Substitutions in a minibinder against a Halovivax DUF7344 protein

The target is a DUF7344 domain-containing protein from Halovivax.

Target sequence: MTQAYPHPTIELTDQRDLTDSERYRLLSSERRRRVLAILANRPGPVSCDELATMLVAEMGGNEATDETHREVTISLHHTHLPMLDDLGVVTYDPTANVVVHESH

Starting binder: SPLETLQQLLEMAIKLLDAIEKNPEKVKEYAEKMQKLIEELKKQVSEKQMKKVEEIEEKVEKIANGEPGPLKIAIDIAFILLEMIKEERAAQ

All structures here are computed, so every effect on binding is a prediction rather than a measurement.

Q: Is binding predicted to survive p.Lys86Val intact?

A: Yes, and it improves. Lys86, on the binder's fourth helix, lies against the target's loop residues Thr13 and Asp14, whereas the shorter, uncharged valine makes no consistent contact. The contacts do not explain the gain. This variant replaces the starting binder as the reference, the best design so far.

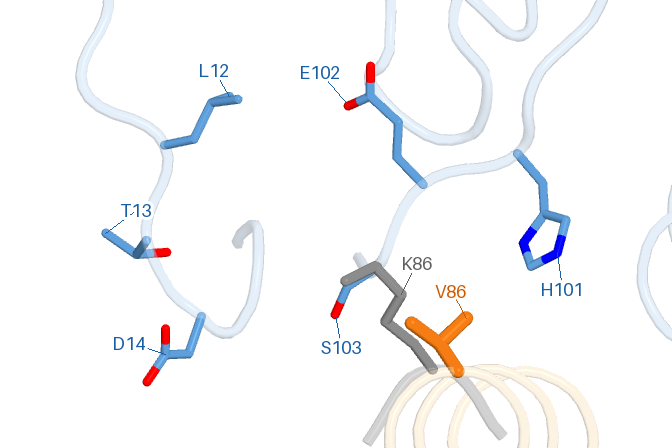
p.Lys86Val near target Thr13 and Asp14, with the old side chain gray, the new one orange and target residues blue. In every panel, a dashed line is a polar contact in that particular model; some don't hold up in repeat predictions, and the text doesn't count them.

Q: Is the computed effect of p.Leu17Lys/p.Lys72Asn on affinity positive, negative, or null?

A: Strongly negative, and the variant has no reliable placement on the target. In the reference, Leu17 on the first helix rests against target Arg33, and Lys72 on the fourth forms a salt bridge with target Asp20. Lysine would bring a positive charge near the arginine, while asparagine cannot form a salt bridge. Either could be responsible, and neither is kept.

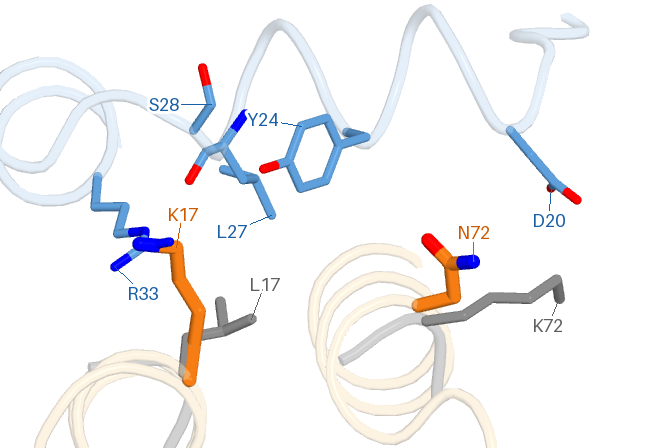
p.Leu17Lys/p.Lys72Asn laid onto the reference pose, near target Arg33 and Asp20.

Q: Is p.Ile75Tyr/p.Phe79Leu harmful or helpful in the model?

A: Harmful, apparently. In the reference, these fourth-helix residues cover a largely nonpolar patch of the target: Ile75 meets Arg23, Tyr24 and Leu27, and Phe79 meets Leu18, Arg23, Leu26 and Leu27. Tyr75 loses Arg23, and the smaller Leu79 loses Leu26, though it gains a backbone hydrogen bond with Gln15. Nearby, binder Leu71 leaves Tyr24 while Leu82 picks up Gln15 and Leu36. The new pair probably fits the patch less well, and the reference stands.

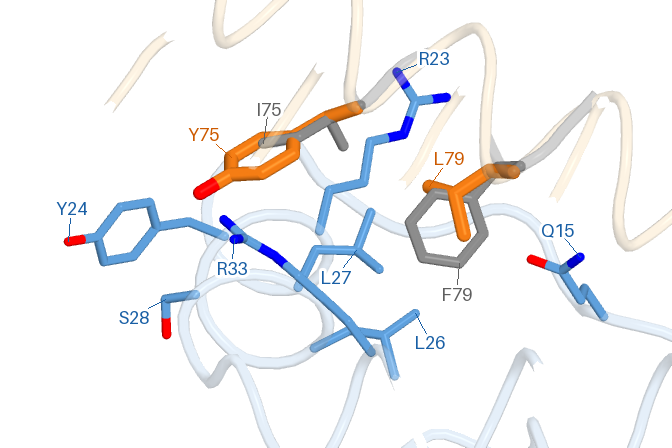
p.Ile75Tyr/p.Phe79Leu with target Arg23, Tyr24, Leu26 and Leu27.

Q: Does modeled binding come through p.Gln7Asp/p.Leu82Ala intact?

A: No, it weakens drastically, and no dependable complex emerges. Gln7, on the first helix, hydrogen-bonds to the backbone of target Ala40 and leans on Asn41. Leu82, on the fourth, only grazes target Leu36 and Ala40. Aspartate is shorter and lacks glutamine's hydrogen-bond donor, and alanine offers less nonpolar surface. Their effects cannot be separated, and both are dropped.

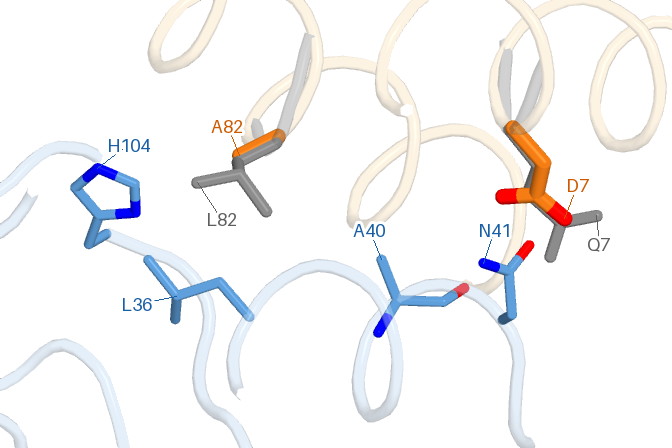
p.Gln7Asp/p.Leu82Ala superimposed on the reference pose, beside target Leu36, Ala40 and Asn41.

Q: Is the predicted effect of p.Phe79Lys positive, negative, or null?

A: Sharply negative, with the binder's position left uncertain. This single substitution removes the ring that sits among target Leu18, Leu26, Leu27 and Arg23. Lysine would put a charge among leucines and next to an arginine, which probably explains the loss. Phe79 stays.

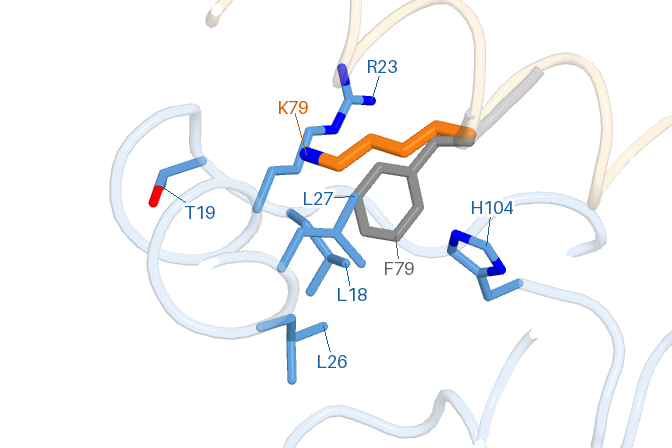
p.Phe79Lys overlaid on the reference pose, with target Leu18, Arg23, Leu26 and Leu27.

Q: Is p.Ala78Ser expected to harm binding or help it?

A: Neither, apparently. Ala78, on the fourth helix, just brushes target Leu27, and serine does the same. A small hydroxyl seems tolerable at so light a contact. The reference keeps alanine.

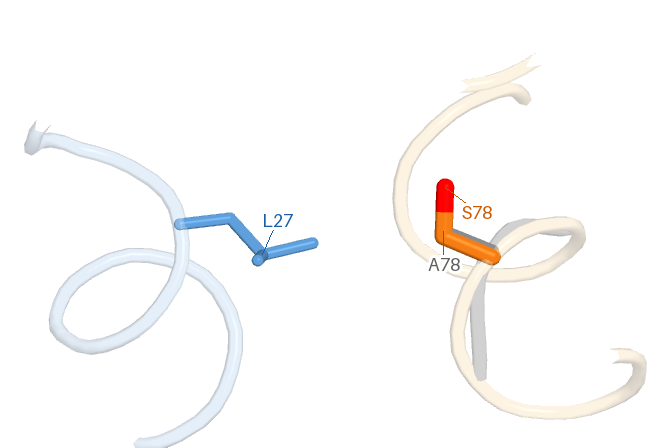
p.Ala78Ser beside target Leu27.

Q: Does predicted binding survive p.Ile85Val?

A: Yes, essentially intact. Ile85, on the fourth helix, makes glancing contact with target Ala40, and valine settles against it more fully. Both side chains are branched and nonpolar, which may make them interchangeable here. With no clear gain, Ile85 remains.

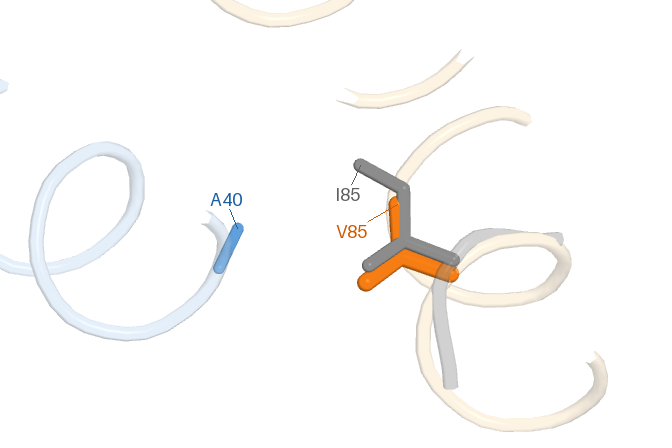
p.Ile85Val beside target Ala40.

Q: Is the modeled effect of p.Ile85Leu/p.Val86Ile on affinity positive, negative, or null?

A: Negative. Leu85 keeps the faint contact with target Ala40 and also brushes Leu12. Ile86 reaches target Leu12 and Thr13, where valine has no lasting partner. These added contacts do not account for the decline, and the pair is set aside.

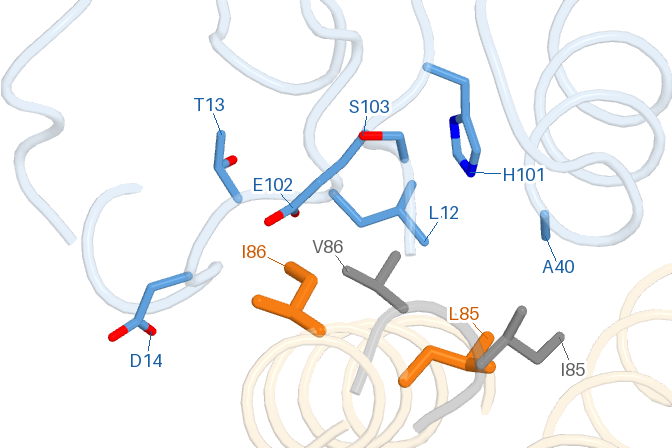
p.Ile85Leu/p.Val86Ile near target Leu12, Thr13 and Ala40.

Q: Is p.Glu11Asn predicted to be harmful or helpful?

A: Neither, it seems. Glu11, on the first helix, forms a salt bridge with target Arg34 and a hydrogen bond with Asn41. Asparagine gives up the bridge but keeps the hydrogen bond through its amide, suggesting that the charge is dispensable. The reference is unchanged.

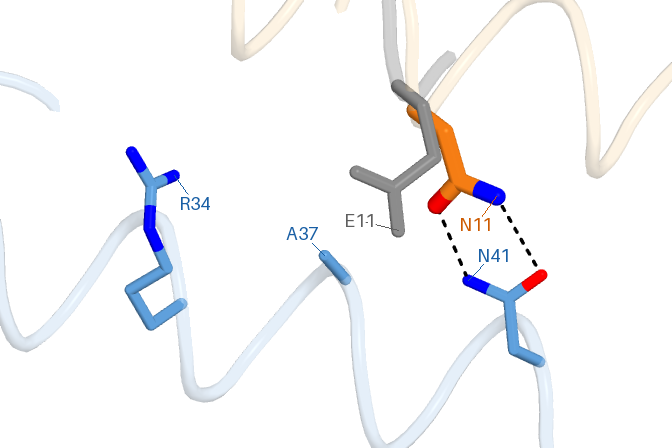
p.Glu11Asn with target Arg34 and Asn41.

Q: Does computed binding survive p.Ala78Phe/p.Ile85Val intact?

A: No, it weakens. Where Ala78 only skims target Leu27, phenylalanine presses against Leu27 and Leu36, while Val85 again rests on Ala40. Since Val85 alone is neutral, Phe78 is the likelier cause. Position 78 accepts alanine or serine, so a large ring may crowd the interface despite having nonpolar partners. Neither substitution is adopted.

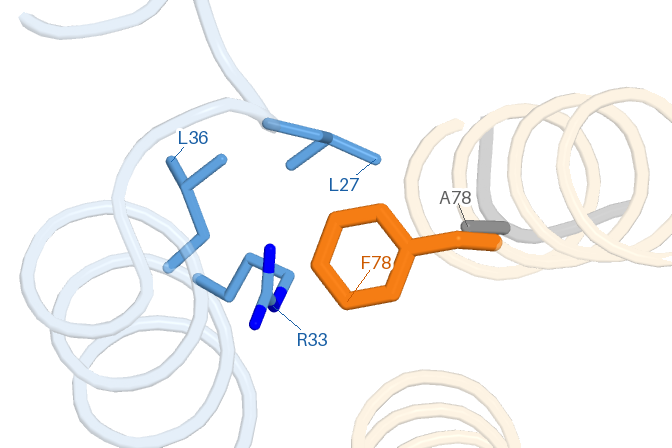
The p.Ala78Phe substitution of this variant, with target Leu27 and Leu36.

Q: Is the expected effect of p.Gln7Glu on affinity positive, negative, or null?

A: Negative, by a wide margin. Glu7 loses both the hydrogen bond to the backbone of target Ala40 and the contact with Asn41, retaining only a slight touch on Ala40. Binder Arg89 also stops packing against Ala40. Glutamate has nearly glutamine's shape, but its charged carboxylate cannot donate a hydrogen bond to a backbone carbonyl. That is the likely problem, and it fits the earlier variant containing Asp7. Gln7 stays.

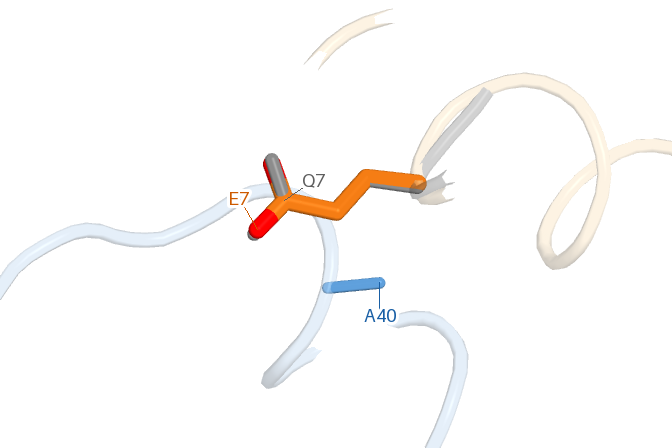
p.Gln7Glu near target Ala40, with the reference binder laid onto the new pose.

Q: Is p.Val86Ile harmful or helpful to modeled binding?

A: Neither, apparently. The extra carbon brings the side chain against target Leu12 and Asp14, which valine does not steadily reach, but yields no clear benefit. This suggests that the decline with p.Ile85Leu/p.Val86Ile comes from Leu85 or from the combination. Val86 is retained.

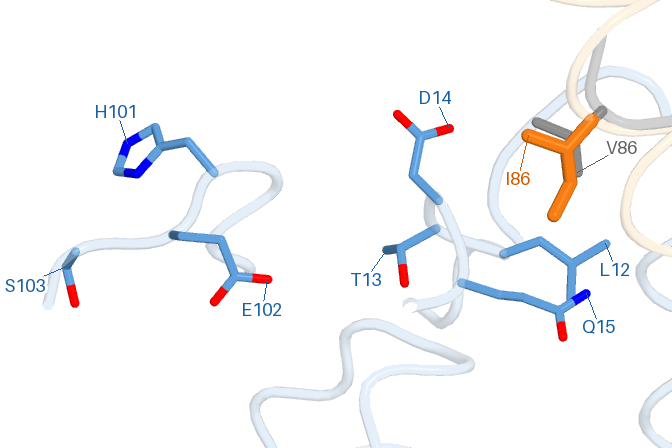
p.Val86Ile near target Leu12 and Asp14.

Q: Is binding expected to survive p.Leu17Asn/p.Lys72Gln intact?

A: No, it weakens greatly. Asn17 still lies against target Arg33, as leucine does. Gln72 trades the salt bridge with target Asp20 for faint contacts with Asp20 and Tyr24. The lost charge pair is a plausible cause, but a polar residue at 17 may also be costly, especially as asparagine suits helices poorly. The reference holds.

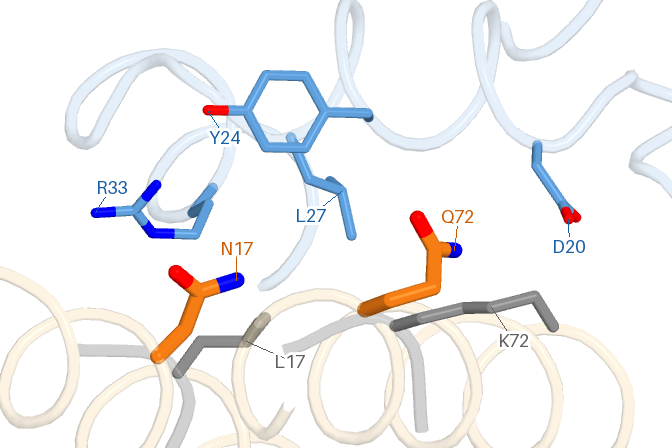
p.Leu17Asn/p.Lys72Gln with target Arg33, Asp20 and Tyr24.

Q: Is the predicted effect of p.Glu11Leu/p.Lys72Val positive, negative, or null?

A: Negative. Leu11 touches target Asn41 but can form neither the hydrogen bond to it nor the salt bridge with Arg34. Val72 loses target Asp20 and finds no stable replacement. Because Asn11 manages without the Arg34 bridge, the lost bonds to Asn41 and Asp20 are the likelier causes, in unknown proportions. Neither substitution carries forward.

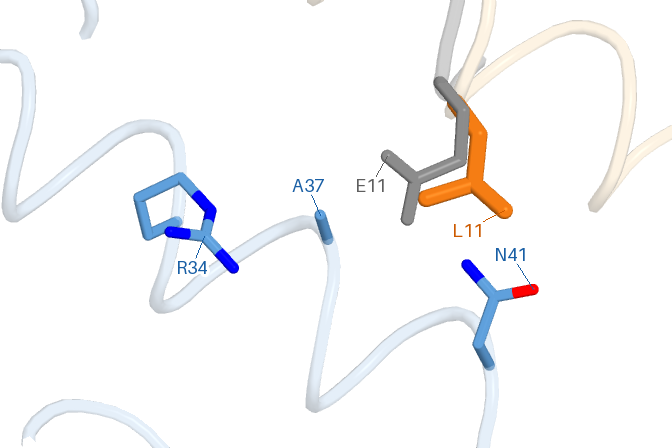
The p.Glu11Leu substitution of this variant, with target Arg34 and Asn41.

Q: Is p.Leu17Tyr/p.Leu71Gln harmful or helpful in the prediction?

A: Very harmful, apparently. Leu71, on the fourth helix, rests on the ring of target Tyr24, and polar glutamine fails to hold that contact. Tyr17 keeps leucine's contact with target Arg33, but binder Glu21 loses its salt bridge to that arginine, and binder Lys22 now sits close to it, positive beside positive. Either the lost nonpolar contact or the disturbed charges could explain the drop. The reference stays.

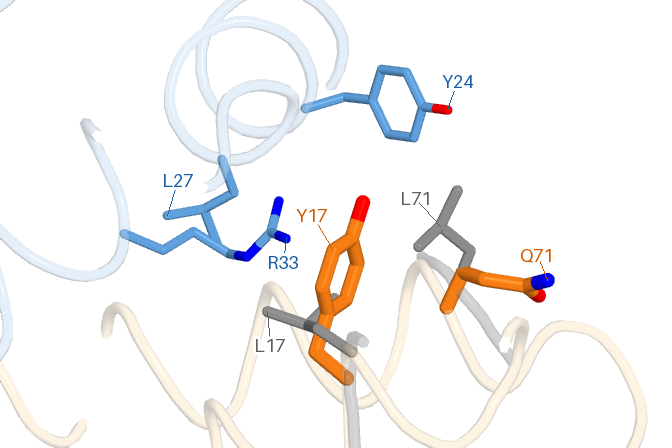
p.Leu17Tyr/p.Leu71Gln with target Arg33 and Tyr24.

Q: Does modeled binding survive p.Leu10Phe/p.Glu11Asn intact?

A: Yes, and it improves. Leu10, on the first helix, scarcely reaches target Leu36, Ala37 and Ala40, whereas phenylalanine packs against each. Asn11 again keeps the Asn41 hydrogen bond without the Arg34 bridge, and binder Arg89 loses its packing on Ala40. Since Asn11 alone is neutral, the gain probably comes from the ring covering this nonpolar face of the target helix, although Phe10 is never tested alone. Both substitutions are kept.

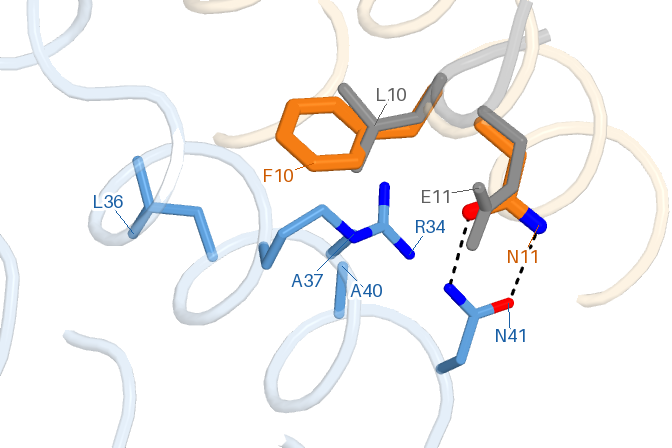
p.Leu10Phe/p.Glu11Asn with target Arg34, Leu36, Ala37, Ala40 and Asn41.

The best design overall is p.Leu10Phe/p.Glu11Asn/p.Lys86Val. It is predicted to bind better than the starting binder, and its interface is modeled with confidence.

Final binder: SPLETLQQLFNMAIKLLDAIEKNPEKVKEYAEKMQKLIEELKKQVSEKQMKKVEEIEEKVEKIANGEPGPLKIAIDIAFILLEMIVEERAAQ

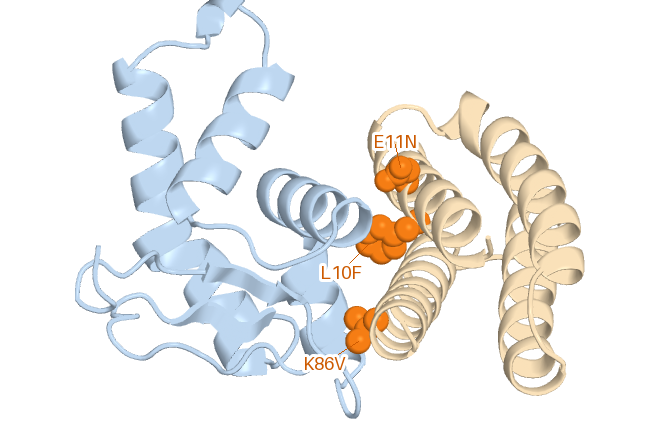
The final complex, with the target pale blue, the binder pale orange and the side chains that differ from the start as orange spheres.

Q: What does this target want from a binder?

A: The predictions favor nonpolar packing bordered by well-matched polar groups. On the binder's first helix, they favor the neutral amide of Gln7 at the backbone of target Ala40, an aromatic ring at 10 over Leu36, Ala37 and Ala40, and a residue at 11 that can hydrogen-bond to Asn41. On the fourth helix, they favor Phe79 among the target's leucines, a small residue at 78, isoleucine or valine at 85, and valine or isoleucine at 86.

Binder Leu17, Leu71, Lys72, Ile75 and Leu82 also look worth keeping, though each is changed only in pairs. Other contacts in the final model go untested: binder Ile14, Asp18 and Glu21 with target Arg33, Lys22 with Glu30, Asp76 with Arg23, and Arg89 with the backbone of Leu39, Ala40 and Arg42.

The predictions argue most strongly against an acid at 7 or lysine at 79, and more tentatively against bulk at 78 or giving up the salt bridge to target Asp20. Extra contact alone is no guarantee: a larger ring appears to help at 10 and to hurt at 78.